# Mutating a nanobody against a helix-turn-helix protein

A tryptophan sits in a short loop of the target, just ahead of a helix rich in charged side chains. The target is a helix-turn-helix protein from Hyphomicrobiales, possibly a single domain of it, and the binder is a nanobody. Every structure and every effect on binding described here comes from computation, not experiment.

Target sequence: MVTARQIRAARAWLGWSQQDLADRSKVAKRTIAEFELGNRVPYDRTLRDLKEALEAAGIIFQFDGMSGTGISGPSEQLGRRLIEGTDGN

Starting nanobody: QVQLQESGGGLVQAGGSLRLSCAASGTTLRLYGMGWYRQAPGKQREWVAGIFVLGIIKYADFVKGRFTISRDNAKNTVFLQMNSLKPEDTAVYYCNRANYFTKEADGPWGKGTQVTVSS

Numbering is sequential along each chain, rather than by an antibody scheme. Each step mutates the incumbent, the best design so far, in its binding loops (CDR1, CDR2 and CDR3).

## Step 1: Tyr32 to Arg, Ile57 to Leu

Problem: What follows from mutating Tyr32 to Arg in CDR1 and Ile57 to Leu in CDR2?

Solution: Computed binding goes down sharply. Tyr32 lay against target Arg24 and Ile57 against target Asn89, but the variant cannot be placed reliably. Two facing arginines may repel, though neither mutation is tested alone.

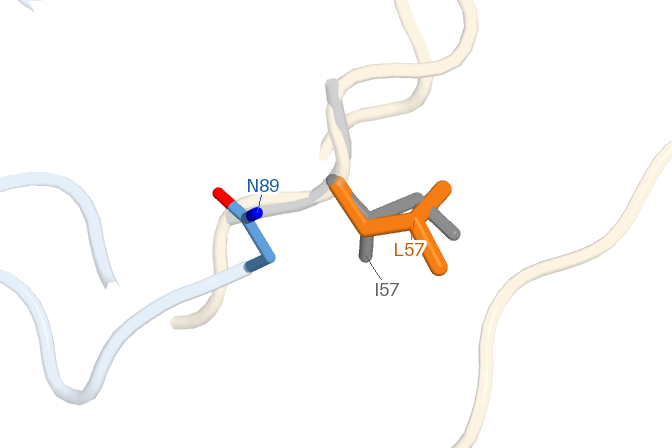
Ile57 to Leu near target Asn89, overlaid on the earlier pose, with the old side chain gray, the new one orange and target residues blue. Here and below, any dashes link polar atoms that lie close in one sampled model; a bond that most other predictions lack is treated as absent in the text.

## Step 2: Ile57 to Trp

Problem: How does the much larger Trp fare in place of Ile57?

Solution: It scores about level with the incumbent, which stays. Trp57 gives up target Asn89 and only grazes target Ile83, while binder Val53 leaves target Ala57. The big ring apparently finds little to bury.

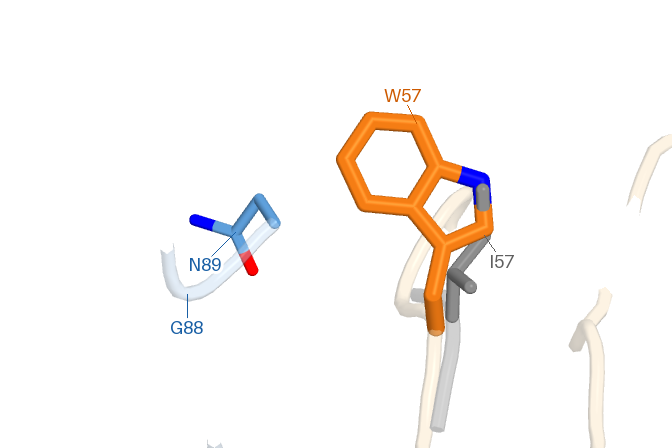
Ile57 to Trp, with target Gly88 and Asn89.

## Step 3: Leu31 to Trp, Ala98 to Ser

Problem: What happens with Leu31 to Trp in CDR1 plus Ala98 to Ser in CDR3?

Solution: The pair is predicted to bind worse, and its pose is uncertain. Leu31 nestled among target Trp16, Asp20 and Arg24, whereas Ala98 only brushed target Ala56. Crowding by Trp31 is plausible, but Ser98 may contribute.

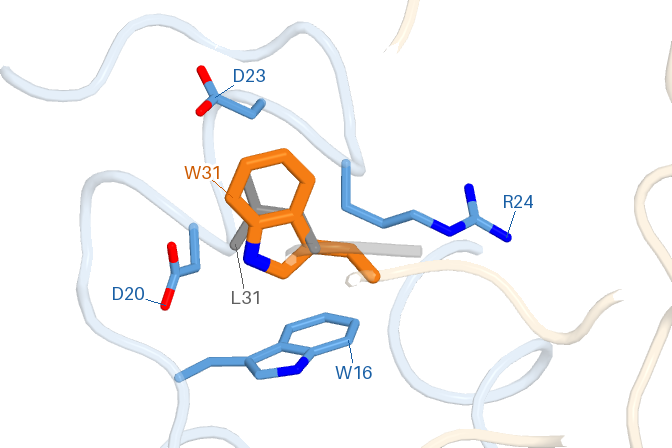
Leu31 to Trp among target Trp16, Asp20, Asp23 and Arg24.

## Step 4: Arg30 to Tyr

Problem: What does removing a CDR1 charge, Arg30 to Tyr, do?

Solution: Computed binding hardly moves, so the incumbent remains. A salt bridge to target Asp20 becomes a hydrogen bond, and the shifted binder gains some packing while losing some. The charge seems dispensable.

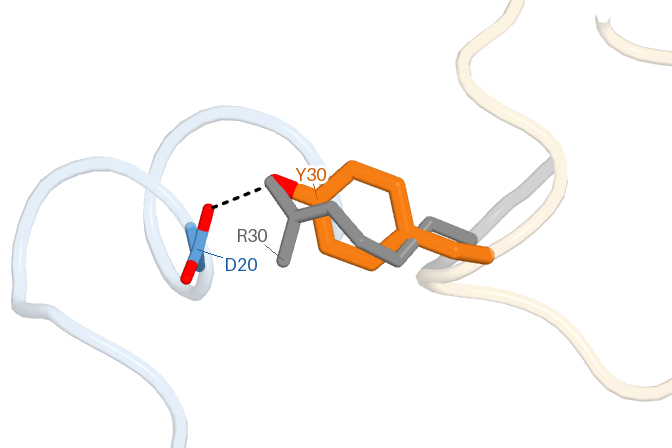
Arg30 to Tyr beside target Asp20, with the old binder overlaid on the new pose.

## Step 5: Arg30 to His

Problem: And if Arg30 becomes the shorter His?

Solution: Again the variant scores about the same and is set aside. His30 keeps no lasting contact with the target, suggesting that the bridge to target Asp20 adds little. Exposed salt bridges often gain little over contact with water.

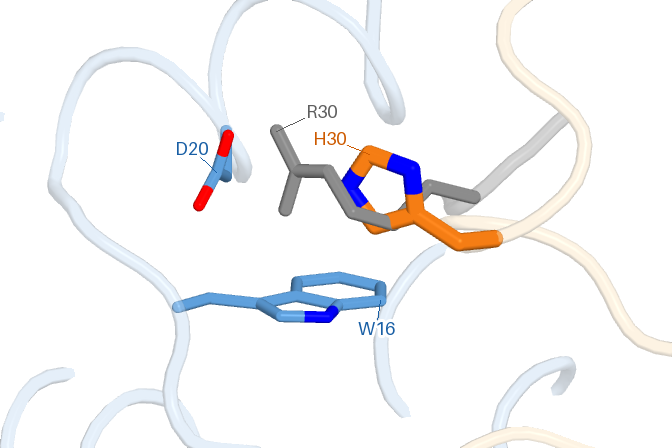
Arg30 to His near target Trp16 and Asp20.

## Step 6: Ile57 to His

Problem: What comes of a small polar ring in CDR2, Ile57 to His?

Solution: This variant is predicted to bind better and becomes the incumbent. His57 leaves target Asn89 and brushes target Gln77, while binder Val53 moves from target Ala57 to Leu14. Val53 made the same exchange in step 4 without benefit, so the contacts leave the gain unexplained.

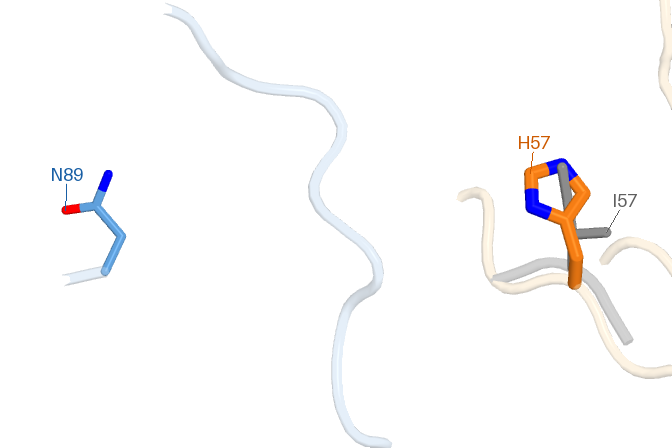
Ile57 to His, with target Asn89.

## Step 7: Leu31 to Tyr

Problem: How does an aromatic ring do in CDR1, with Leu31 to Tyr alone?

Solution: It is predicted to destabilize the complex greatly. In the incumbent, Leu31 fits against target Trp16, Asp20 and Arg24, and its backbone hydrogen-bonds to that arginine. With Tyr, no dependable pose emerges, perhaps because a rigid ring cannot match leucine's shape.

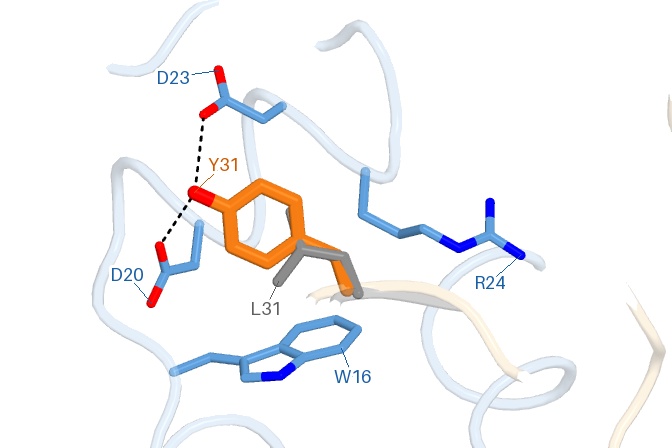
Leu31 to Tyr among target Trp16, Asp20, Asp23 and Arg24.

## Step 8: Leu31 to Glu

Problem: What about an acid, Leu31 to Glu?

Solution: The variant scores far below the incumbent and has no trustworthy pose. Glu might pair with target Arg24, but it would also put a negative charge beside target Asp20 and replace a greasy contact with target Trp16.

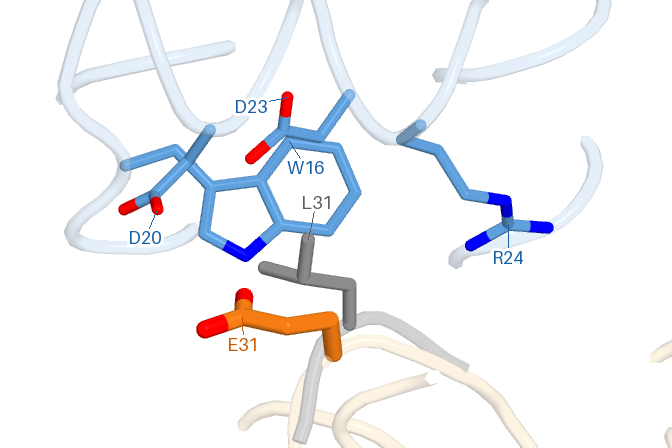
Leu31 to Glu, overlaid on the earlier pose, with target Trp16, Asp20, Asp23 and Arg24.

## Step 9: Ile56 to Val

Problem: Does trimming one carbon in CDR2, Ile56 to Val, matter?

Solution: Computed binding is essentially unchanged, and the incumbent holds. Ile56 rested on target Pro74 and Gln77, while Val56 just skims target Pro74 and Ser75. That hydrophobic packing seems to be worth little.

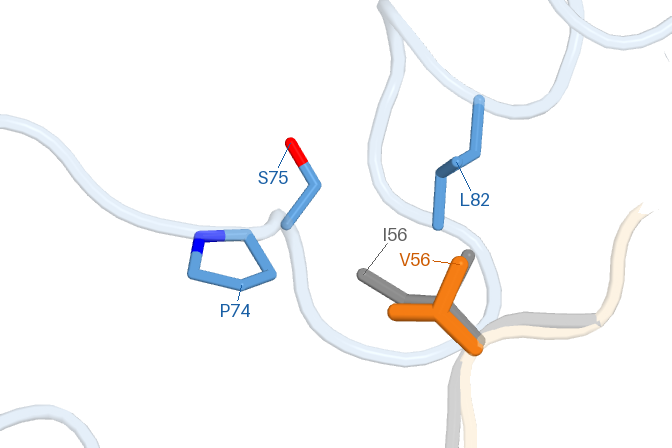
Ile56 to Val near target Pro74, Ser75 and Leu82, with the old binder overlaid on the new pose.

## Step 10: Ile56 to Gln

Problem: What if the same position turns polar, Ile56 to Gln?

Solution: Computed binding goes up, and Gln56 is carried forward. It lies against target Ser75 and hydrogen-bonds to its backbone. As the pose shifts, binder Leu54 gains a backbone-to-backbone hydrogen bond with target Gln77, although binder Val53 loses target Leu14. This target loop probably offers more to hydrogen-bonding groups than to a hydrocarbon at position 56.

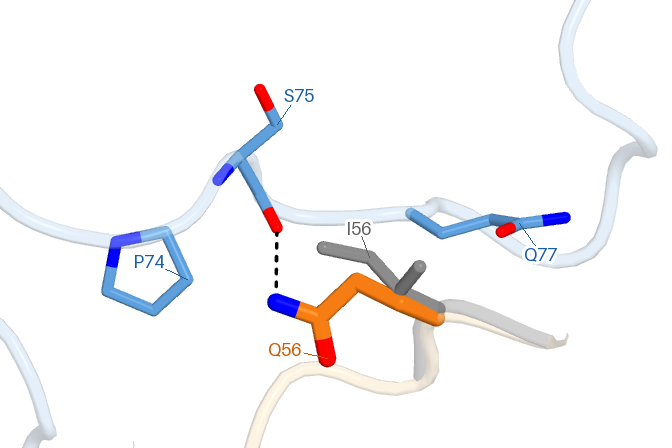
Ile56 to Gln near target Pro74, Ser75 and Gln77, with the old binder overlaid on the new pose.

## Step 11: Leu31 to Gly

Problem: What follows from deleting a side chain, Leu31 to Gly?

Solution: The mutant is predicted to bind much worse. Leucine's packing on target Trp16 and Asp20 and its backbone bond to target Arg24 dwindle to faint touches. Binder Val53 also slips off target Trp16, and binder Gln56 stops packing against target Ser75. Leu31 appears to seat both loops.

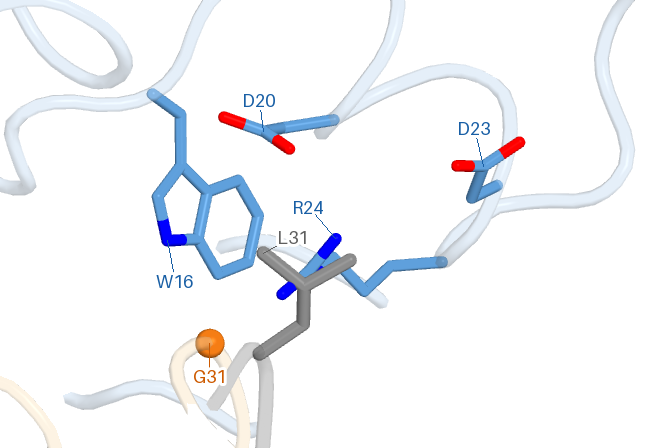
Leu31 to Gly among target Trp16, Asp20, Asp23 and Arg24.

## Step 12: Leu31 to Lys, Leu54 to Thr

Problem: How do Leu31 to Lys in CDR1 and Leu54 to Thr in CDR2 fare together?

Solution: They score far below the incumbent, with no credible placement. Leu31 covered target Trp16 and Asp20, and Leu54 lay on target Pro74 and Glu76. Both hydrophobic side chains turn polar at once, so their effects cannot be separated.

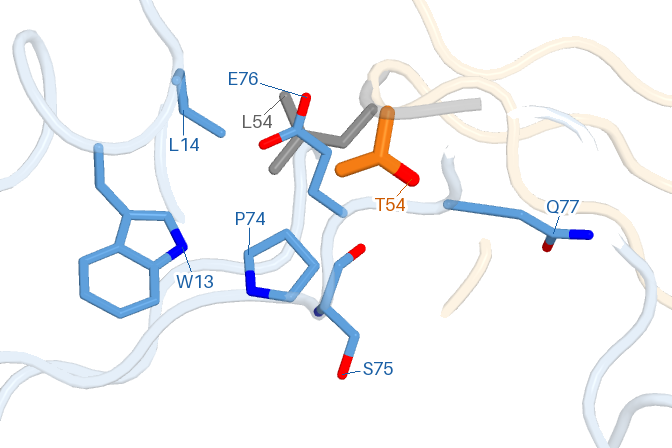
Leu54 to Thr, overlaid on the earlier pose, with target Trp13, Leu14 and Pro74 through Gln77.

## Step 13: Leu54 to Tyr

Problem: What does Leu54 to Tyr do by itself?

Solution: Computed binding falls steeply, and the pose becomes uncertain. Leu54 sat against target Pro74 and Glu76, with its backbone bonded to target Gln77. A longer, flat side chain may not fit while keeping that bond.

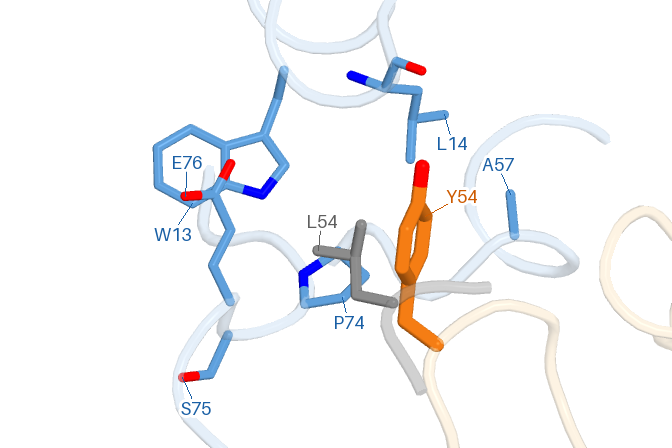
Leu54 to Tyr among target Trp13, Leu14, Ala57 and Pro74 through Glu76.

## Step 14: Leu54 to His, Gly55 to Gln

Problem: What happens when CDR2 takes both Leu54 to His and Gly55 to Gln?

Solution: The pair is predicted to destabilize the complex severely. His54 hydrogen-bonds to the backbone of target Trp13 and meets target Leu14, but loses leucine's contacts with target Pro74, Glu76 and Gln77. Gln55 lacks even glycine's light touch on target Gln77. Losing hold of this loop may be the cause, through either mutation.

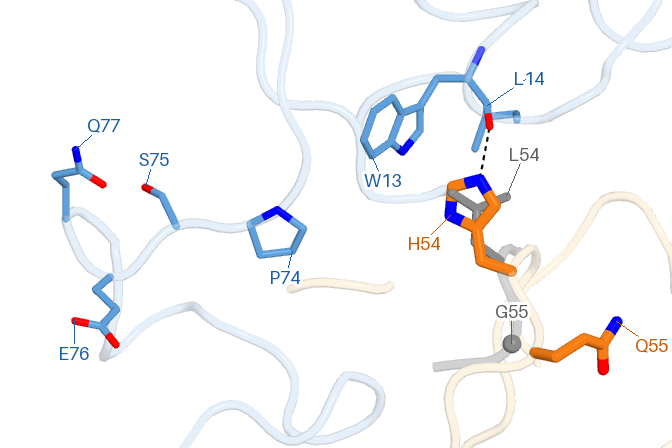
Leu54 to His and Gly55 to Gln, with target Trp13, Leu14 and Pro74 through Gln77.

## Step 15: Tyr59 to Met, Tyr100 to Gly

Problem: What results from Tyr59 to Met in CDR2 with Tyr100 to Gly in CDR3?

Solution: The variant is predicted to bind far worse and finds no convincing pose. Tyr59 merely grazed target Asp87. Tyr100 covered target Ala57, Gly58 and Pro74 and made a backbone-to-backbone hydrogen bond with target Ala56, so its loss is the likelier, though unproven, cause.

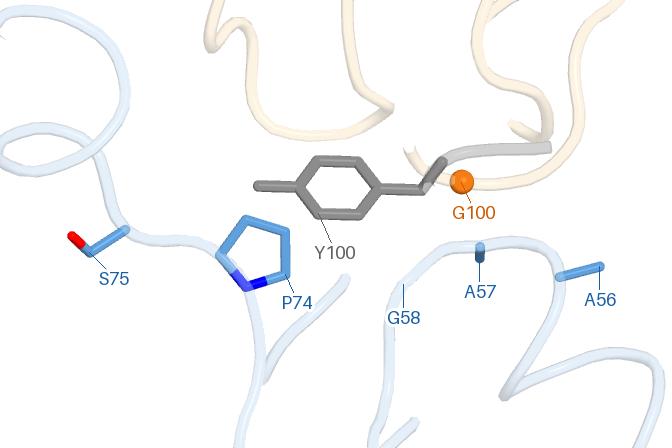
Tyr100 to Gly, with target Ala56, Ala57, Gly58, Pro74 and Ser75.

## Step 16: Phe101 to Tyr

Problem: What does one added hydroxyl in CDR3, Phe101 to Tyr, change?

Solution: Computed binding goes down. The ring still rests on target Gly58 and Ile60, and Tyr101 adds a hydrogen bond to that glycine's backbone. The bond may not repay the cost of stripping water from the hydroxyl or shifting the pose.

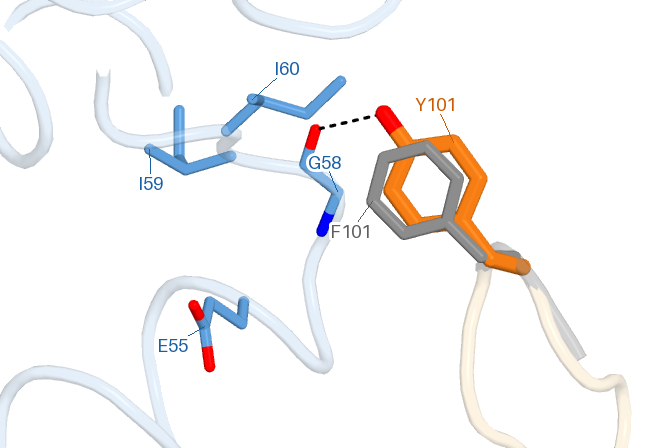
Phe101 to Tyr beside target Glu55, Gly58, Ile59 and Ile60.

## Step 17: Leu29 to Ile, Gly55 to Asn

Problem: How do Leu29 to Ile in CDR1 and Gly55 to Asn in CDR2 fare?

Solution: Together they are predicted to stabilize the complex, and both are kept. Position 29 has no persistent target contact before or after, and Asn55 brushes target Gln77 as glycine did. Binder Val53 regains target Leu14, while binder Gln56 loses its packing on target Ser75. The effect may come through loop shape, but the contacts do not explain it or single out either mutation.

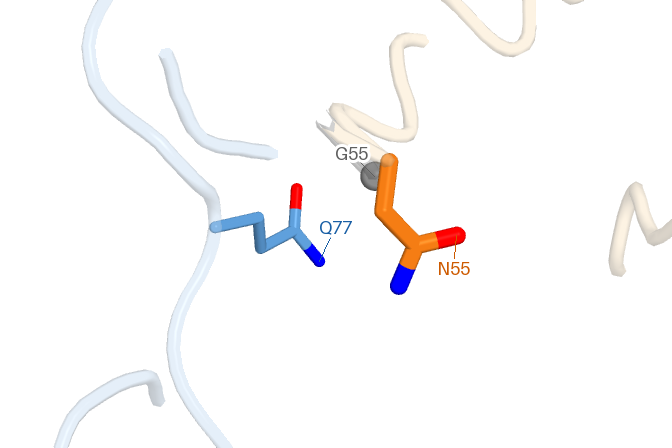
Gly55 to Asn beside target Gln77.

## The resulting design

The best design carries Leu29 to Ile, Gly55 to Asn, Ile56 to Gln and Ile57 to His. It is predicted to bind far better than the start, with a confidently modelled interface.

Final nanobody: QVQLQESGGGLVQAGGSLRLSCAASGTTIRLYGMGWYRQAPGKQREWVAGIFVLNQHKYADFVKGRFTISRDNAKNTVFLQMNSLKPEDTAVYYCNRANYFTKEADGPWGKGTQVTVSS

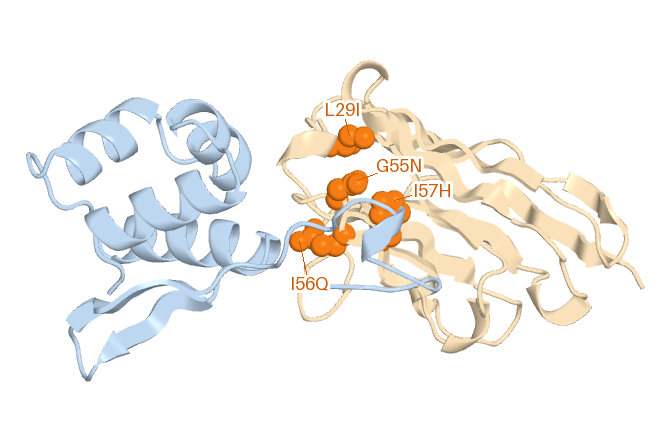
The whole final complex, with the target pale blue, the binder pale orange and the mutated side chains as orange spheres.

## What this target wants

The predictions favor compact, branched hydrophobic side chains at binder positions 31 and 54. Leu31 fits against target Trp16, Asp20 and Arg24, and Leu54 against target Leu14 and Pro74 through Glu76. Between them, binder Val53 meets target Leu14 and Trp16. In CDR3, the predictions favor keeping Tyr100 over target Ala57, Gly58 and Pro74, and Phe101 against target Gly58 and Ile60.

Along the target's Ser75 to Gln77 loop, they favor polar binder residues. Gln56 bonds to the backbone of target Ser75, and the backbones of His57 and Leu54 bond to target Gln77. Binder position 30 is more forgiving, accepting Arg, Tyr or His.

The predictions argue against rings, charges or glycine at binder position 31, a ring at 54 and a hydroxyl on Phe101. Arg32 and Gly100 are also suspect, though each appears only alongside another mutation.